Q: What is the target?

A: An ABM domain-containing protein, or possibly one domain of it. The binder is an antibody Fv.

Q: I have these sequences, numbered sequentially along each chain.

Target: MIIRWWRAVAGSDAVLQQYAAHLERNTFAEMAELPGHLGATIAVKVGGTDNELVVTSLWSDLDAAGHFEQGAFDDAVVKPSTQKLLKSFDLKVEYFETLVTTGILDKD

Starting Fv: VH: QVQLQQSGAELVRPGTSVKISCKASGYSSKNLSIGWVKQRPGHGLEWIGDILLGDGEANYNEKFKGKATLTADTSSSTAYMQLSSLTSEDSAVYFCATPIRNGEYWGQGTTLTVSS VL: DIQMTQSSSSFSVSLGDRTTITCKASEDVEVFVAWFQQKPGNAPRLLISGADSLATGVPSRFSGSGSGKDYTLSITSLQTEDVATYYCQQFYSDPETFGGGTKLEIK

Folding the sequences together gives this model.
């Protein structure tokens, strides 16, 4: 199972909350229709001084995550509207292969 | 740090075409998007469309489909807008802009005058 | 298309005063709102994005607020260099659309 990991910073808590709601209705809803998609979440860093967030999605394999076709496979494709909305964001996506999964993440 | 440099003013006849360039410097990424905006004297701002430099994918305001064609040259970090079948309604200042890192950078504008 | 309406086309205000410019969207735009300043002969300058996030290099006397359909740009301690036209923009849904502009003048 593959974890796709992308970080950003919102300029305010209000922007963070609205971006999270926007992702749930749009990007996460779209990903849910893709073969090999296993789930997604957006989370805010606890105890930080910024509105640092991470968007995490889970995929059956690297091909399902849909990223080999872009020049450098780990380039983040960020919509212009998201680029306008957020204070900063990662230009690269990080991928992790899971070693152990349990609980709510263990859904085969 | 990001700079957008547009091509110079154009004076053209009705019915012709013109191609305006927008060169990005100070930032190089395939995810760079260049948007285009029209401003006529006494009128507000109108979004024409945008293009992603990495793959040349363009999105258009329906109002400008058939009028504007957006292209990109990734190797030179340059976006182009071609305006066709020019009329006096196309006389305006045209801006390019890119939304990078909670900022928006604008070109200096290109004045187009369509004179009969 | 989502319409952005700025209720006033111009304001005359005194130096040092506080002023607000409002913008109403025809639909909920979920804080996908930017504010721009434009002086004659120049390109627009981004002041605020995400309704309330100050752009780099913009003085702290500028602030933004709003949610849903209703958005506000505030300028405190008005200065002579703040004489300009101010535009709101929604970037929630294509086509992106701008308000009609509000010209700010000094009495």
């Amino acid at each position: 199972m593959i974890i796709r990991w992308w970080r950003a910073v919102a300029g305010s808590d209000a922007v963070l909350q609205q971006y999270a709601a926007h992702l749930e209705r749009n990007t996460f809803a779209e990903m849910a229709e893709l073969p090999g998609h296993l789930g997604a979440t957006i989370a805010v860093k606890v105890g930080g001084t910024d509105n640092e967030l991470v968007v995490t999605s889970l995929w059956s394999d690297l091909d399902a995550a849909g990223h080999f076709e872009q020049g450098a496979f780990d380039d983040a494709v960020v919509k212009p509207s998201t680029q306008k909305l957020l204070k900063s964001f990662d230009l690269k996506v990080e991928y992790f292969e899971t070693l152990v999964t349990t609980g709510i993440l263990d859904k085969d | 740090q990001v700079q957008l440099q547009q091509s110079g003013a154009e004076l053209v006849r009705p019915g012709t075409s013109v191609k305006i360039s927008c060169k990005a410097s100070g930032y190089s990424s395939k995810n760079l998007s260049i948007g285009w905006v029209k401003q006529r004297p006494g009128h507000g701002l109108e979004w024409i469309g945008d293009i992603l430099l990495g793959d040349g994918e363009a999105n258009y305001n329906e109002k400008f489909k058939g009028k504007a064609t957006l292209t990109a040259d990734t190797s030179s970090s340059t976006a182009y807008m071609q305006l066709s079948s020019l009329t006096s309604e196309d006389s305006a200042v045209y801006f390019c802009a890119t939304p990078i890192r909670n900022g928006e950078y604008w070109g200096q504008g290109t004045t187009l005058t369509v004179s009969s | 298309d989502i319409q952005m309406t700025q209720s006033s086309s111009s304001f005359s205000v005194s130096l040092g005063d506080r002023t607000t410019i409002t913008c109403k969207a025809s639909e909920d735009v979920e804080v996908f709102v930017a504010w721009f300043q434009q002086k004659p002969g120049n390109a627009p300058r981004l002041l605020i994005s995400g309704a309330d996030s100050l752009a780099t290099g913009v003085p702290s006397r500028f602030s933004g607020s709003g949610s849903g359909k209703d958005y506000t740009l505030s300028i405190t301690s008005l200065q002579t260099e703040d004489v300009a036209t101010y535009y709101c923009q929604q970037f929630y849904s294509d086509p992106e659309t701008f308000g009609g502009g509000t010209k700010l003048e000094i009495k």

Where is the site?

A: It spans target helix residues from A14 to H22 and P80 to L85, strand residues K87 and F89, and loops including G11, S12, D75 to K79 and L91. All structures and binding changes here are computed, with no measurement to confirm them. Below, binder residues are marked heavy or light; the rest are the target's.

Q: Heavy R101, in CDR-H3, rests against L91. Would dropping R101->Y from the panel mean missing a better binder?

A: Yes, it is predicted to bind better and becomes the baseline. Tyrosine touches S88 as well as L91. An uncharged side chain may suit this strand, which also carries K87.

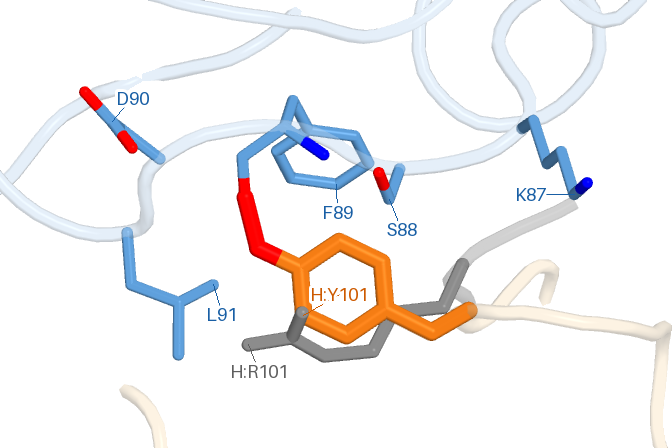
Heavy R101->Y beside S88 and L91, with the old side chain gray, the new one orange and target residues blue. In every panel, a dashed line is a polar contact in that particular model; the text counts only contacts that most of the models share.

Q: Heavy N31, in CDR-H1, hydrogen-bonds to the A76 backbone and, through its own backbone, to Q83. Does N31->L lose or gain affinity?

A: It loses a great deal of predicted affinity. Leucine touches A76 and L91 and keeps the Q83 bond, but its side chain cannot hydrogen-bond to A76, a likely cost. The salt bridge between light E96 and K84 also goes.

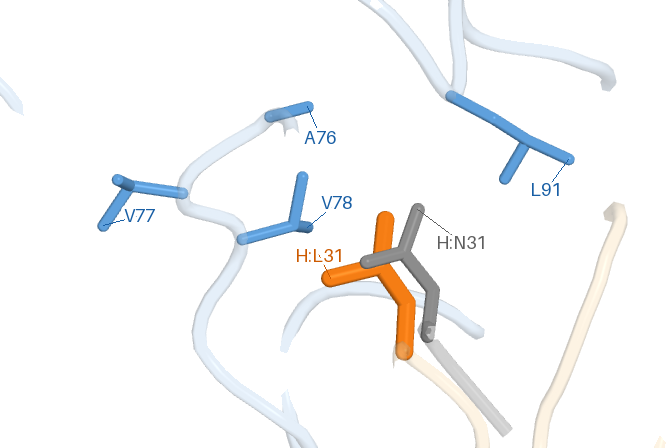
Heavy N31->L near A76 and L91.

Q: Light F91, in CDR-L3, lies against S81, K84 and L85. What's the verdict on F91->N?

A: Unfavorable: much weaker predicted binding, with no reliable placement on the target. A small polar amide probably cannot replace the ring's broad nonpolar contact with this helix.

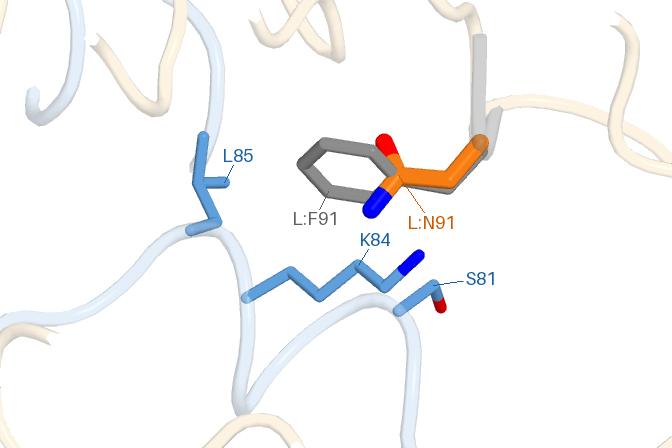
Light F91->N with S81, K84 and L85.

Q: Heavy L52, in CDR-H2, only grazes V77. Would skipping L52->V cost me a better binder?

A: No, predicted binding is about the same, so leucine stays. Valine makes no consistent contact, and there was apparently little to lose.

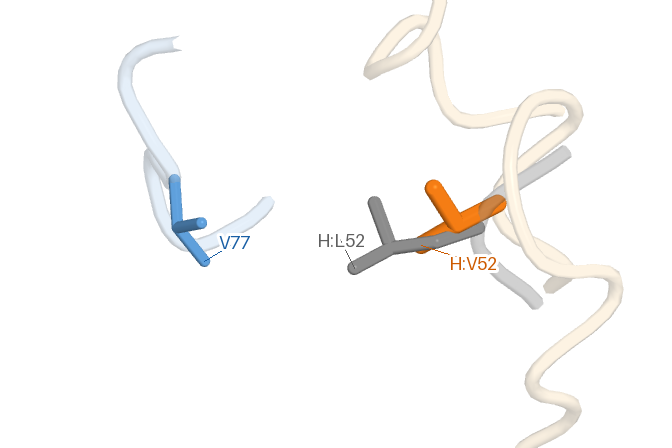
Heavy L52->V near V77.

Q: Heavy K30, in CDR-H1, forms a salt bridge with D75. Does K30->R gain or lose against the baseline?

A: Neither, in the predictions, and lysine stays. Arginine keeps the positive charge and makes the same bridge.

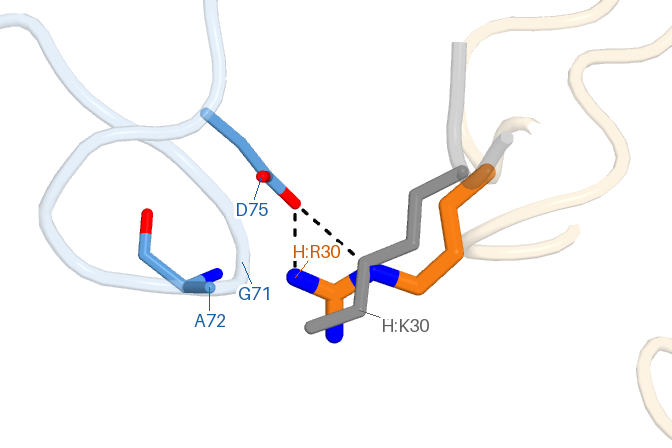
Heavy K30->R near A72 and D75.

Q: Back to heavy N31 and its bonds to A76 and Q83. How does N31->V fare?

A: Unfavorably: modelled binding weakens, though less than with leucine. The backbone bond to Q83 survives, while the A76 bond and light E96's bridge again disappear. This suggests the position prefers a polar side chain.

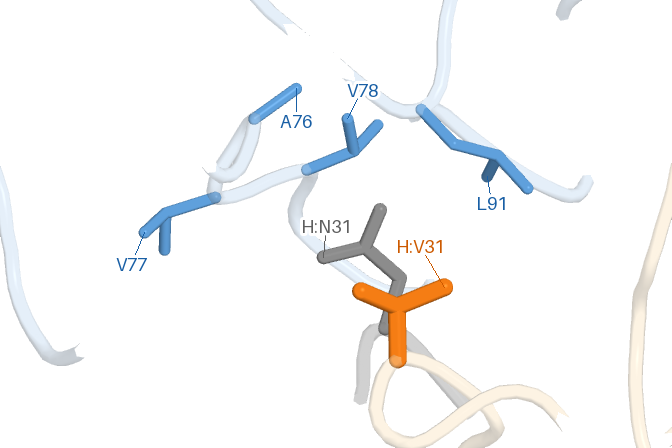
Heavy N31->V near A76 and V77.

Q: Heavy Y101 touches S88 and L91. If I drop Y101->N, do I miss an improvement?

A: No, the mutant is expected to bind about as well, so tyrosine remains. Asparagine contacts S88 and F89 and hydrogen-bonds to the F89 backbone. The ring seems dispensable; both residues are neutral and reach S88, unlike arginine.

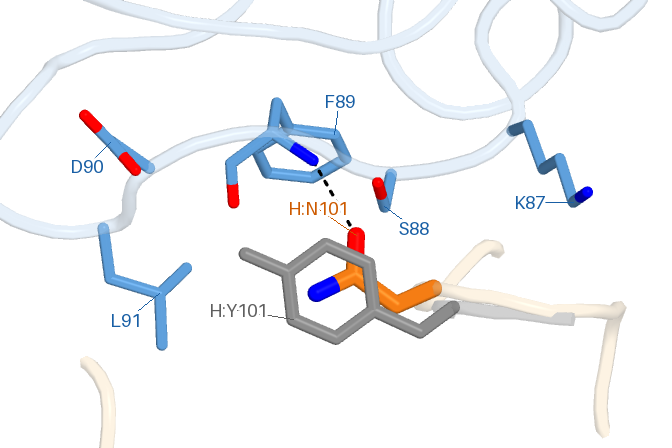
Heavy Y101->N beside S88, F89 and L91.

Q: Heavy E104 grazes K84, light G50 grazes V15 and L85, light F91 covers the S81 to L85 patch, and light E96 pairs with K84. Does combining heavy E104->T with light G50->Y, F91->Y and E96->Q raise or lower affinity?

A: Predicted affinity falls sharply, and no dependable pose emerges. Removing two negative charges near K84 could hurt, as could crowding from either tyrosine, but the effects cannot be separated.

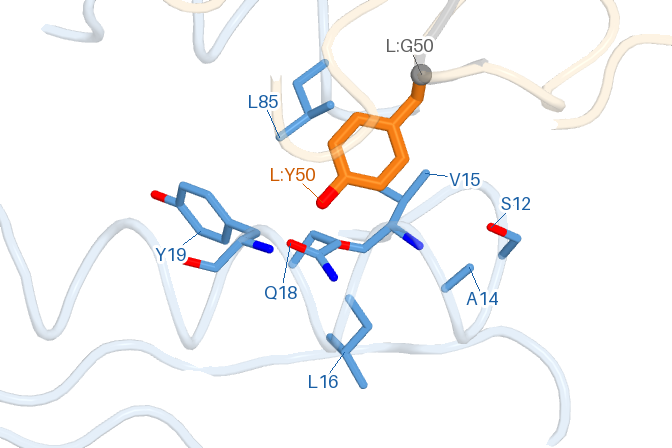
Light G50->Y near V15 and L85, with the mutant laid onto the earlier design's pose.

Q: Heavy S29 touches L91, light D52 hydrogen-bonds to S12, light S53 touches G11, and light Y92 brushes H22 and R25. What's the verdict on heavy S29->H with light D52->R, S53->A and Y92->A?

A: Strongly unfavorable for predicted binding. Histidine bonds to the L91 backbone, but arginine merely skims A14 and neither alanine holds a contact. Losing the grip on G11 and S12 may contribute, though no edit is isolated.

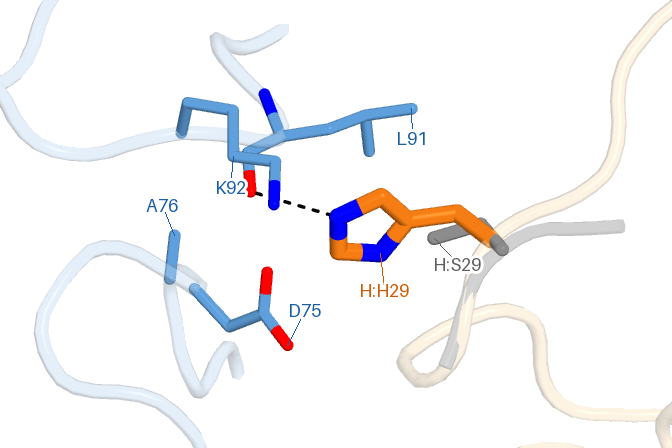
Heavy S29->H near A76 and L91.

Q: Heavy N31 bonds to A76 and Q83, and heavy S33 touches P80. Would leaving out N31->Q with S33->Y mean missing a better binder?

A: Yes, the pair improves predicted binding and joins the baseline. Glutamine hydrogen-bonds to the backbones of A76 and L91 and touches D75, while tyrosine lies against P80. A longer amide and a ring against proline are both plausible gains, and either could be responsible.

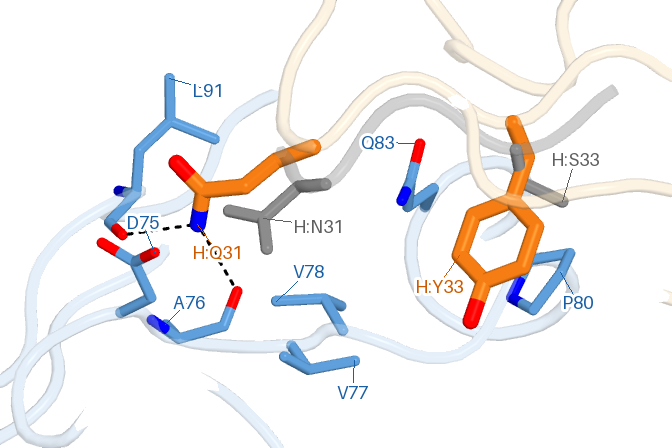
Heavy N31->Q and S33->Y near D75, A76, P80 and L91.

Q: Heavy N102, in CDR-H3, leans on K87. Which way does N102->G move affinity?

A: Neither way, by prediction, so this mutant is set aside. Glycine makes backbone-to-backbone hydrogen bonds with Q83 and L86, but light E96's bridge and light S53's contact with G11 vanish. Gains and losses may cancel.

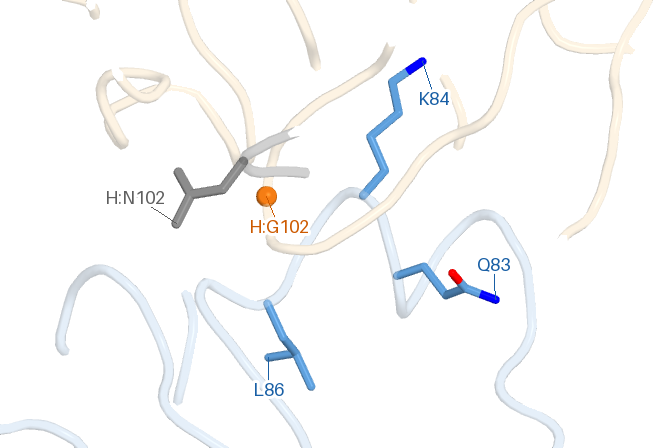
Heavy N102->G near Q83 and L86, with the old binder laid onto the new pose.

Q: In this baseline, heavy K30 only brushes A72 and D75. What's the verdict on K30->Y?

A: Indifferent: no real predicted change, and lysine stays. Tyrosine reaches L91, while heavy Q31 loses its bond there. With lysine, arginine and tyrosine all tolerated, charge seems unimportant here.

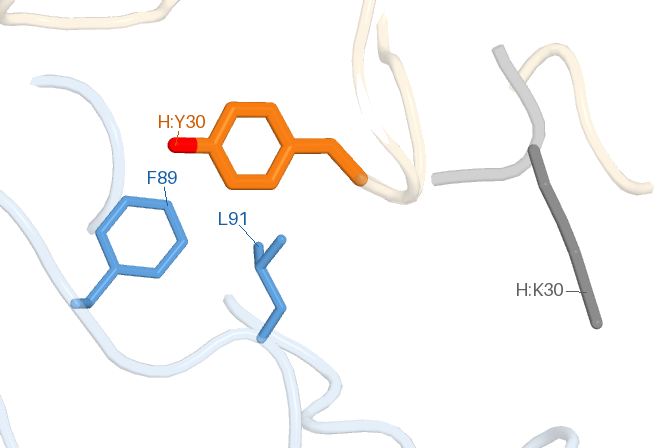
Heavy K30->Y near F89 and L91, with the old binder laid onto the new pose.

Q: Heavy I100 grazes Q83, heavy N102 touches K87, light E30 bonds to H22 and pairs with R25, and light S53 touches G11. Would dropping heavy I100->Y and N102->G with light E30->N and S53->V forfeit a better binder?

A: Yes, predicted binding improves, and the baseline takes all four. Heavy Y100 and G102 make only faint contacts around Q83. Light N30 meets Q18, light V53 stays on G11, and light V31 gains A14. Snugger packing there may help, but heavy Q31 loses its bonds to A76 and L91, so the contacts don't clearly explain the gain. N102->G alone was neutral.

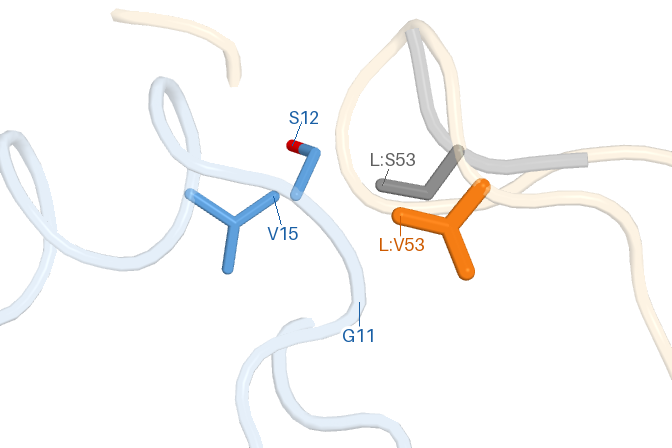
Light S53->V near G11, S12 and V15.

Q: Heavy Y33 sits on P80, light framework residue S49 bonds to the K84 backbone, light G50 grazes V15 and L85, and light V53 touches G11. Does heavy Y33->I with light S49->K, G50->K and V53->A gain or lose affinity?

A: It loses heavily in the predictions and has no trustworthy pose. Two added lysines near K84 could bring repulsion and crowding, though the other edits may matter too.

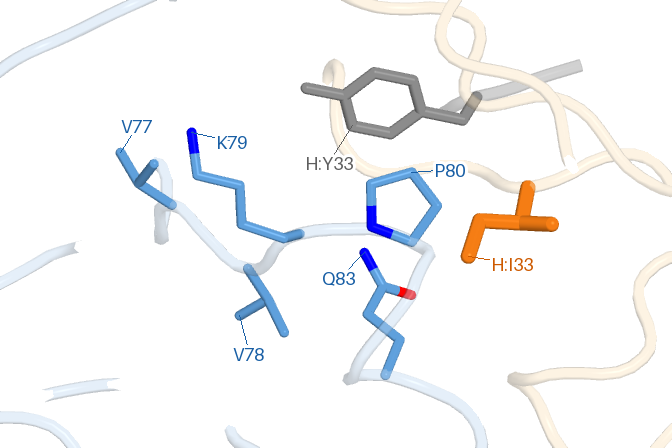
Heavy Y33->I near V78, P80 and Q83.

Q: Heavy S28 skims L91, heavy S29 now has no regular contact, and light S49 and F91 both engage K84. What's the verdict on heavy S28->T and S29->L with light S49->V and F91->L?

A: Unfavorable: far weaker computed binding. Neither new heavy residue holds a contact. Light V49 touches K84 and L85 without the hydrogen bond, and light L91 misses L85. Light D52's bond and light E96's bridge also go. A looser hold on this helix is a plausible cause, without implicating any single edit.

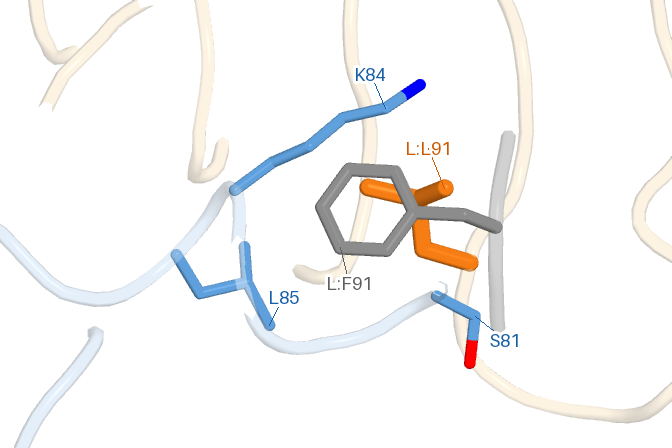
Light F91->L with S81, K84 and L85.

Q: Which design is best overall?

A: The one carrying heavy N31->Q, S33->Y, I100->Y, R101->Y and N102->G with light E30->N and S53->V. It is predicted to bind far better than the start, with a confidently modelled interface.

Final Fv: VH: QVQLQQSGAELVRPGTSVKISCKASGYSSKQLYIGWVKQRPGHGLEWIGDILLGDGEANYNEKFKGKATLTADTSSSTAYMQLSSLTSEDSAVYFCATPYYGGEYWGQGTTLTVSS VL: DIQMTQSSSSFSVSLGDRTTITCKASEDVNVFVAWFQQKPGNAPRLLISGADVLATGVPSRFSGSGSGKDYTLSITSLQTEDVATYYCQQFYSDPETFGGGTKLEIK

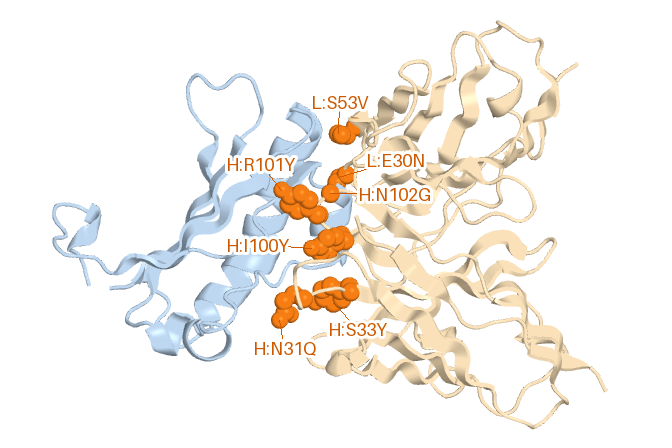
The final complex, with the target pale blue, the binder pale orange and side chains that differ from the start as orange spheres.

Q: What does this target want from a binder?

A: The predictions favor a close hold on the P80 to L85 helix. Light F91 supplies a nonpolar ring, and every mutant replacing it fares far worse, though only asparagine is tested alone. Small, polar light S49 and acidic light E96 engage K84, with heavy Y33 and P99 on P80.

To either side, they favor an amide at heavy 31 near A76 and a neutral residue at heavy 101. Light V31, F32 and V53 cover the G11 to H22 stretch, where light D52 bonds to S12. Heavy 30 and 52 look tolerant.

They argue against aliphatic residues at heavy 31 and, less certainly because those edits come in groups, against bulk at light 50, added positive charge near K84 and giving up the S12 bond.